# A minibinder against a molybdopterin synthase sulfur carrier subunit

The surface that the binder covers lies mostly near the start of the target chain, where a short helix and its flanking loops present small side chains and accessible backbone beside a pair of arginines. The target's C-terminal tail borders this patch. The target is the molybdopterin synthase sulfur carrier subunit from Halobacteriales, and the binder is a helical miniprotein of 68 residues.

Target sequence: MLVDVRLEGALVARAGARRATVSVPEDATLDDVVAALAEEYGPQVRPAILEADRLRTDTIAVRESHDSRERLSSNSQVRSGDTVRFQMRAR

Starting binder sequence: SPEEERARLNRILFEAERELDEALEKAKTEAEFRAMAEAVIARLPPPAADPPKKQYRVLLREFRELNQ

Predicted structure:
Amino acid sequence: MLVDVRLEGALVARAGARRATVSVPEDATLDDVVAALAEEYGPQVRPAILEADRLRTDTIAVRESHDSRERLSSNSQVRSGDTVRFQMRAR
Amino acid sequence: SPEEERARLNRILFEAERELDEALEKAKTEAEFRAMAEAVIARLPPPAADPPKKQYRVLLREFRELNQ
């Protein structure tokens, strides 16, 4: 299935990407989305977003679909047609 | 104090990152985008400028791809 990805702020510099469409398995998690993004843009992507198996403390991930927004963790499932947005936590 | 200076630099960086993202959304032409983004970067103290410069290069690539 296809998932749209957006990165904002410092994450753009860290990952080397602002937007992408990634292909992931039907039952994929956010971790699988990050892995797919890393396949396209390079190994710096994973440490830009994750610390071990969790989002970095300075990073949040949001699922945007239709009229809803939902905050995700690394083990959250993703859905076809959603946009996953990674952004910096406010300071 | 060192803690206060680090906090000040972090606020400057966070604001610059936000302004770069906004410039991509607001600009109607590449020339307009570059002018807005370069003005943001020009205001940064040299120690803080490198991450925003990298962000800018990625955003410029995206702008050009969307307009091809």

The binder meets the target through helices 1 and 3. Each mutant is made from the current lead, the best design up to that point, and is compared with it. All structures and binding outcomes described here are computed predictions rather than measurements.

## The edges of the target patch

The first mutant carries L24Y, in helix 1, where the binder's Leu24 rests against target Arg18. If the binder takes on this edit, its engagement with the target will likely be greatly enhanced. Tyr24 reaches both Arg18 and Arg19 of the target, probably because a broad aromatic ring suits the long side chains and flat guanidinium groups of arginines. Nearby, binder Leu59 gains contact with target Val12, and binder Glu62 trades its packing against Arg19 for a hydrogen bond to the Arg18 backbone. This mutant becomes the current lead.

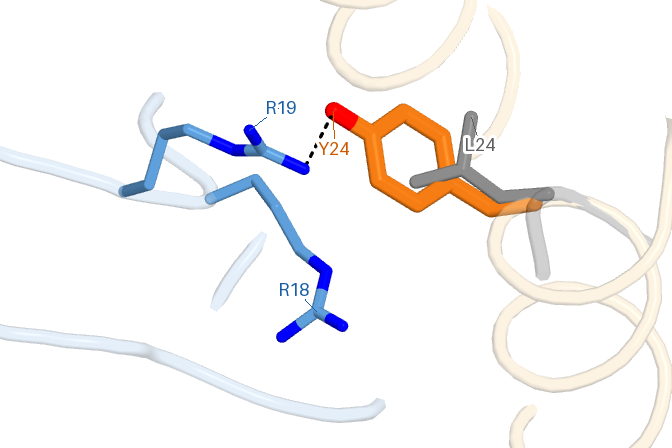
L24Y beside target Arg18 and Arg19, with the old side chain in gray, the new one in orange and target residues in blue. Only one of the repeated predictions is pictured each time, with dashes for its possible hydrogen bonds; the text goes by what most predictions agree on, which may be fewer bonds.

In helix 3, the binder is modified through P51I, which replaces a proline that only grazes target Ala13, and its predicted affinity rises. Ile51 settles against target Ala10, while binder Glu17 gains a hydrogen bond to the backbone of that alanine. A branched aliphatic side chain plausibly covers this small nonpolar spot better than the compact proline ring does. P51I joins L24Y in the current lead.

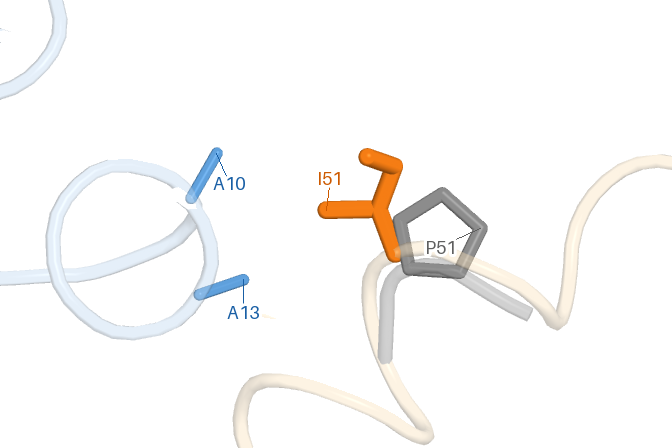
P51I with target Ala10 and Ala13.

## Around target Gly9 and Ala10

D21Y replaces the binder's Asp21, a helix 1 residue that hydrogen-bonds to the backbone of target Gly9 while lying near the like charge of target Glu8. After this edit, the binder likely binds far more loosely. The mutant has no reliably predicted placement on the target. The backbone bond may be worth more than relief from charge repulsion, or tyrosine may be too large for the space. Asp21 stays.

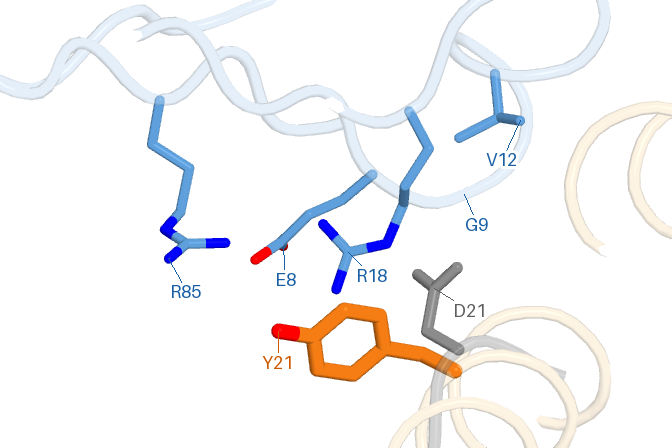
D21Y overlaid on the current lead's pose, with target Glu8, Gly9, Val12, Arg18 and Arg85.

One helical turn earlier, E17P removes a glutamate that lies against target Gly9 and Ala10, bonds to the Ala10 backbone and forms a salt bridge with target Arg91. The predicted consequence for complex formation is little or no difference. Pro17 still touches Gly9 and Ala10, and binder Glu62 exchanges its backbone bond at target Arg18 for a salt bridge, although binder Phe14 and Leu59 lose some packing. The polar contacts of Glu17 thus appear dispensable, at least in this setting. The edit is not carried forward.

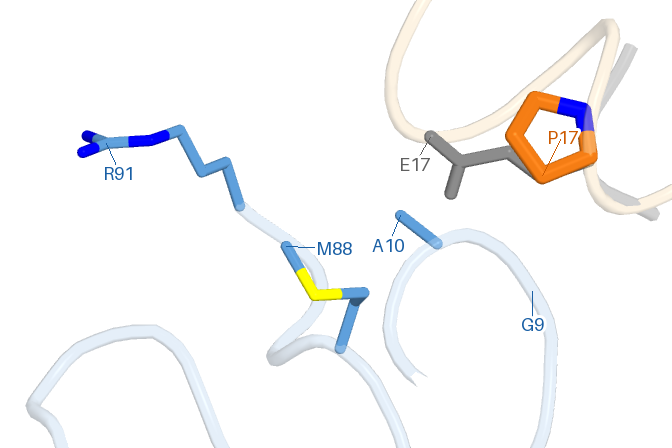
E17P with target Gly9, Ala10, Met88 and Arg91.

I51W enlarges the helix 3 residue that covers target Ala10. Within the binder, this change decreases the predicted affinity for the target. Trp51 lies against target Ala13 and Arg14 instead. Binder Glu17 also loses its bond to the Ala10 backbone, and binder Lys54 its contact with Ala13. The indole seems too bulky for the place that isoleucine fills, so the current lead retains Ile51.

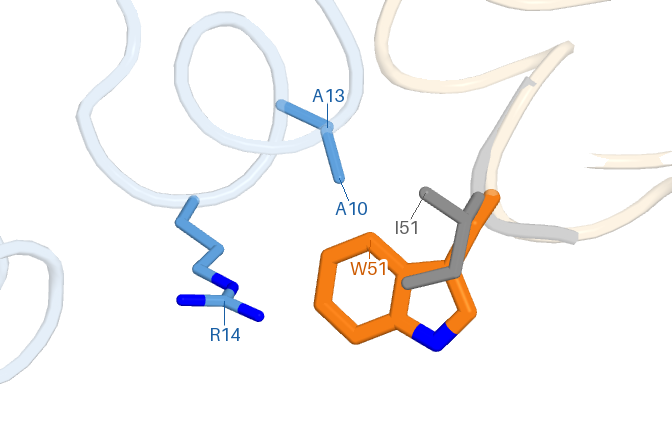
I51W with target Ala10, Ala13 and Arg14.

The next mutant combines E17N and Y24F in helix 1. One edit shortens and neutralizes the glutamate that meets target Gly9, Ala10 and Arg91, and the other takes the hydroxyl from the tyrosine on target Arg18. If the binder takes on both, its engagement will likely be severely impaired. The modelled complex is too uncertain to supply new contacts, and the loss cannot be assigned to either edit alone. Neither is kept.

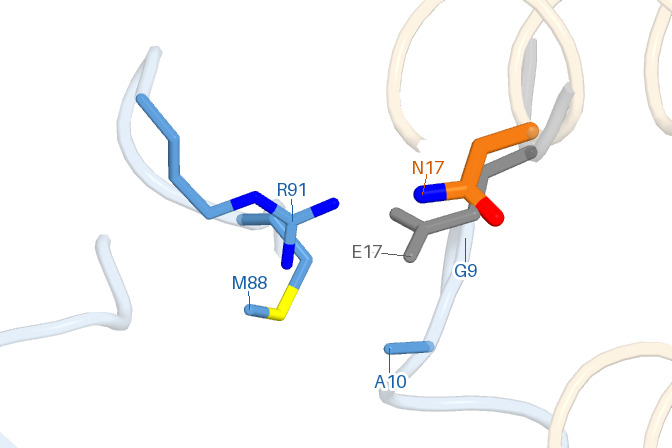
E17N overlaid on the current lead's pose, with target Gly9, Ala10, Met88 and Arg91.

## The target segment from Gly16 to Arg19

E25D shortens a helix 1 glutamate that forms salt bridges with target Arg18 and Arg19. Its companion, E62H, replaces a helix 3 glutamate that bonds to the backbone of those arginines and leans on Arg18. Through these edits together, the binder's computed affinity falls steeply. No dependable bound arrangement emerges. Poorer acidic pairing with the arginines is a plausible cause, although the effects of the two edits cannot be separated. The current lead is unchanged.

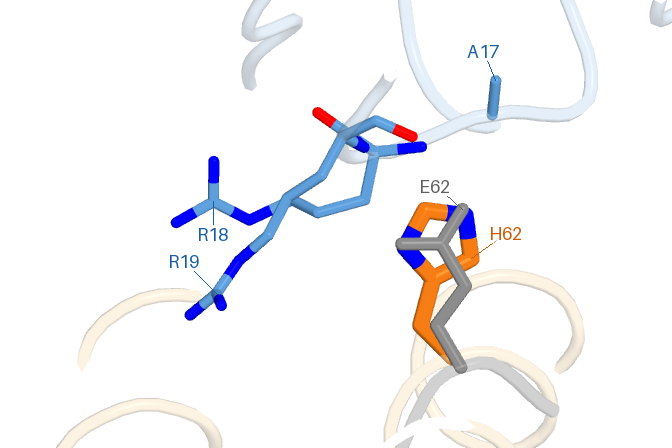
E62H overlaid on the current lead's pose, with target Ala17, Arg18 and Arg19.

R61I alters the binder's Arg61, which reaches from helix 3 to form a hydrogen bond with the backbone of target Gly16. After this edit, the binder likely binds much more weakly. Ile61 makes no persistent contact with the target, presumably because it has neither the length nor the hydrogen-bond donors of arginine. Arg61 is retained.

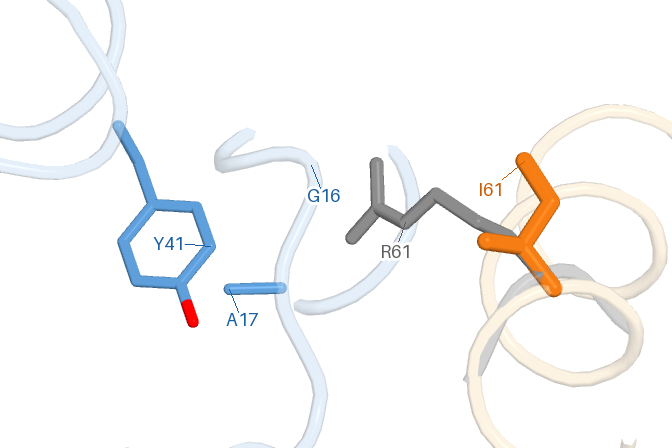
R61I with target Gly16, Ala17 and Tyr41.

R61A truncates the same Gly16-bonding arginine and comes with L66F, at a helix 3 leucine that only brushes target Arg19. For complex formation, the expected consequence is a loss. Ala61 does not engage the target steadily, whereas Phe66 rests against Arg19. The decline is smaller than with R61I, which could reflect compensation by the phenyl ring or better tolerance of alanine in the helix. Neither edit is adopted.

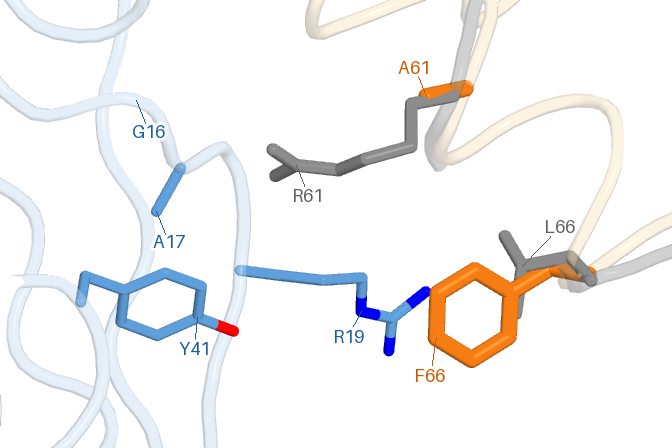
R61A and L66F with target Gly16, Ala17, Arg19 and Tyr41.

## Across the face of helices 1 and 3

L59V shortens a helix 3 leucine that touches both Val12 and Arg18 of the target. Within the binder, this change sharply decreases the modelled affinity. The mutant cannot be placed on the target with confidence. Valine is also hydrophobic, but it is shorter and branches closer to the backbone, so it may fail to span those target residues. Leu59 remains.

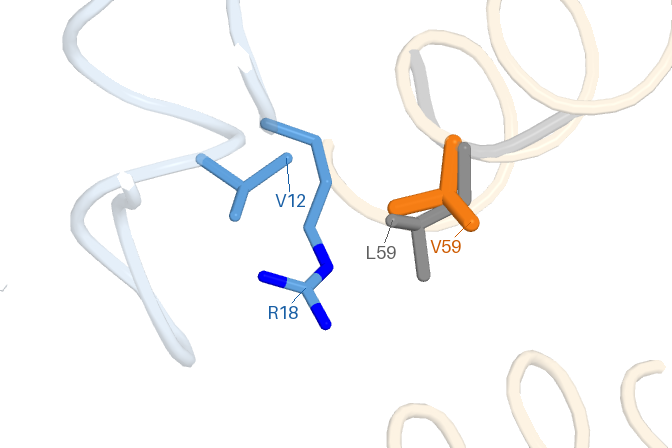
L59V overlaid on the current lead's pose, with target Val12 and Arg18.

E17R reverses the charge of the binder glutamate that covers target Gly9 and Ala10 and pairs with target Arg91. If the binder takes on this edit, its engagement will likely be strongly impaired. The prediction settles on no clear binding mode. Because proline is tolerated here, loss of the salt bridge is an insufficient explanation, and repulsion from Arg91 or a poor fit may contribute. The edit is dropped.

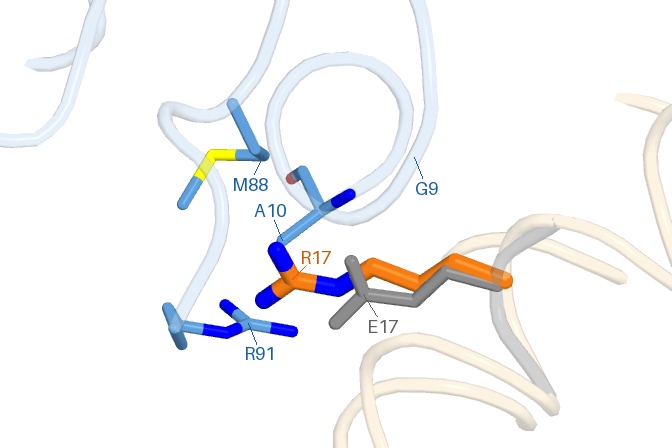
E17R overlaid on the current lead's pose, with target Gly9, Ala10, Met88 and Arg91.

The binder is next modified through Q55N, at a helix 3 glutamine that sits against target Gly9 and Val12, and its predicted affinity falls a long way. The resulting complex is poorly defined. Asparagine keeps the amide but lacks one methylene, which suggests that reach matters opposite a target glycine, with no side chain to close the gap. The current lead keeps Gln55.

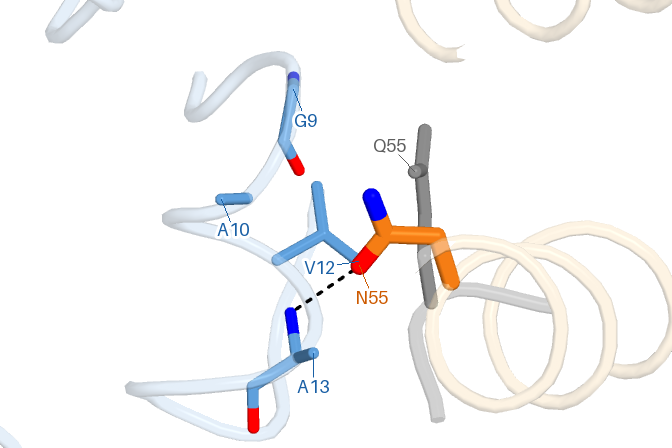
Q55N with target Gly9, Ala10, Val12 and Ala13.

E17L puts an aliphatic side chain in place of the binder glutamate facing target Gly9, Ala10 and Arg91. After this edit, the binder likely holds the target far less tightly. No trustworthy bound structure results, and the contacts do not explain why leucine fares so much worse than proline, which is also nonpolar. The edit is not retained.

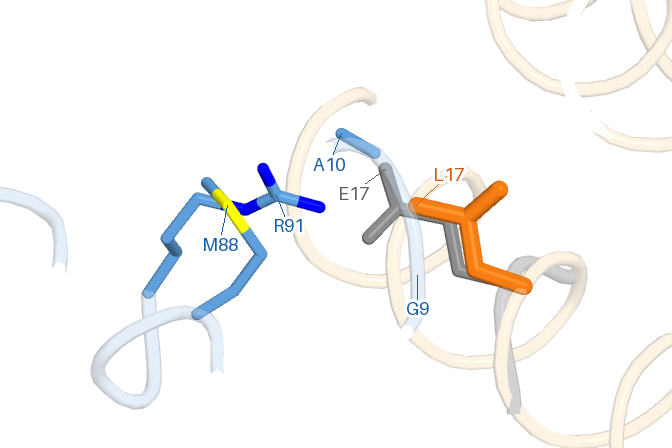
E17L overlaid on the current lead's pose, with target Gly9, Ala10, Met88 and Arg91.

E62V removes the carboxylate with which binder Glu62 bonds to the backbone of target Arg18 and Arg19. Its computed consequence for complex formation is a large loss. The binder's position on the target becomes uncertain. Valine can neither accept hydrogen bonds through its side chain nor complement positive charge, so this site probably prefers an acid. The current lead stands.

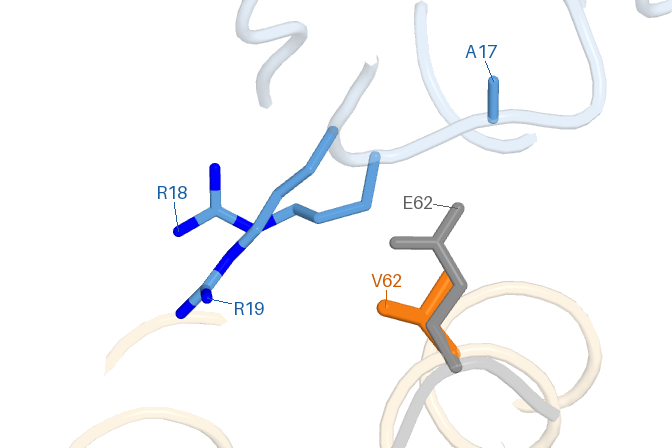
E62V overlaid on the current lead's pose, with target Ala17, Arg18 and Arg19.

D21P replaces the helix 1 aspartate that bonds to the backbone of target Gly9, next to Glu8. Within the binder, this change greatly decreases the expected affinity. No convincing complex is predicted. Proline may distort the helix, but the similar result with tyrosine points to a shared cause, the missing hydrogen bond to Gly9. Asp21 again stays.

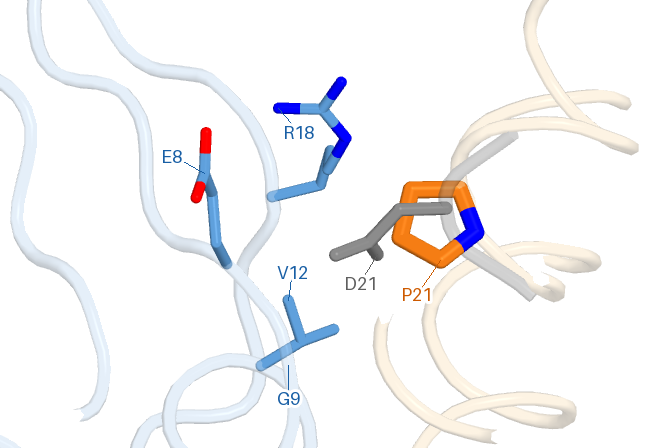
D21P overlaid on the current lead's pose, with target Glu8, Gly9, Val12 and Arg18.

Another mutant pairs E17W, at the glutamate facing target Gly9, Ala10 and Arg91, with E62D, which shortens the glutamate bonded to the backbone of target Arg18 and Arg19. If the binder takes on both edits, its engagement will likely be enhanced. Trp17 gives up the polar contacts but still covers Gly9 and Ala10 and extends to target Met88. Asp62 lies against both arginines without the backbone bonds, and binder Asp21 now touches target Glu8. The indole may bury more nonpolar surface while the aspartate preserves a useful charge, but neither edit is tested alone. Both are carried forward.

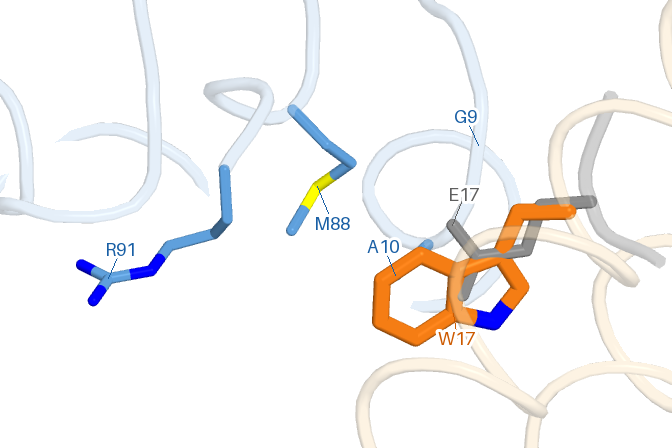
E17W with target Gly9, Ala10, Met88 and Arg91.

## The interface as a whole

The best design overall carries E17W, L24Y, P51I and E62D, and it is predicted to bind far better than the starting binder.

Final binder sequence: SPEEERARLNRILFEAWRELDEAYEKAKTEAEFRAMAEAVIARLPPPAADIPKKQYRVLLRDFRELNQ

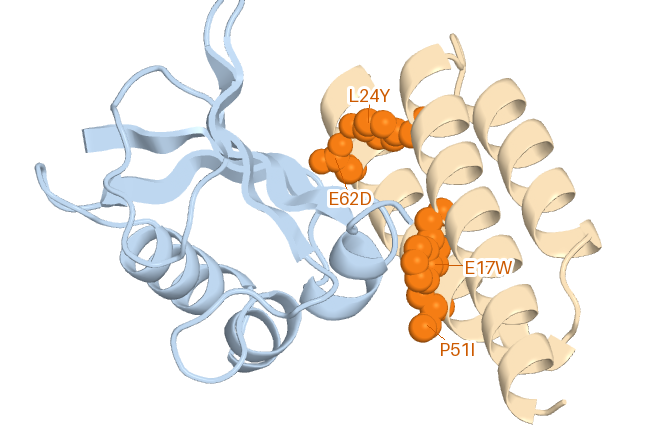
The final complex, with the target in pale blue, the binder in pale orange and side chains that differ from the start as orange spheres.

The predictions favor a binder that anchors polar side chains on the target's backbone, with Asp21 reaching target Gly9 and Arg61 reaching target Gly16. Around target Val12, they favor the full length of binder Gln55 and Leu59, and over target Ala10 a medium-sized aliphatic residue such as Ile51. The target's arginines are best met by a tyrosine at binder position 24 and an acid at position 62, with binder Glu25 supplying a salt bridge. Binder position 17 follows no simple rule. Glutamate and proline serve about equally, and tryptophan appears in the best design, though only alongside Asp62.

The same predictions argue against removing the anchors at binder positions 21 and 61, shortening 55 or 59, placing tryptophan at 51 or valine at 62, and putting arginine or leucine at 17. On this surface, a side chain appears to need the appropriate length and shape as much as the appropriate chemistry.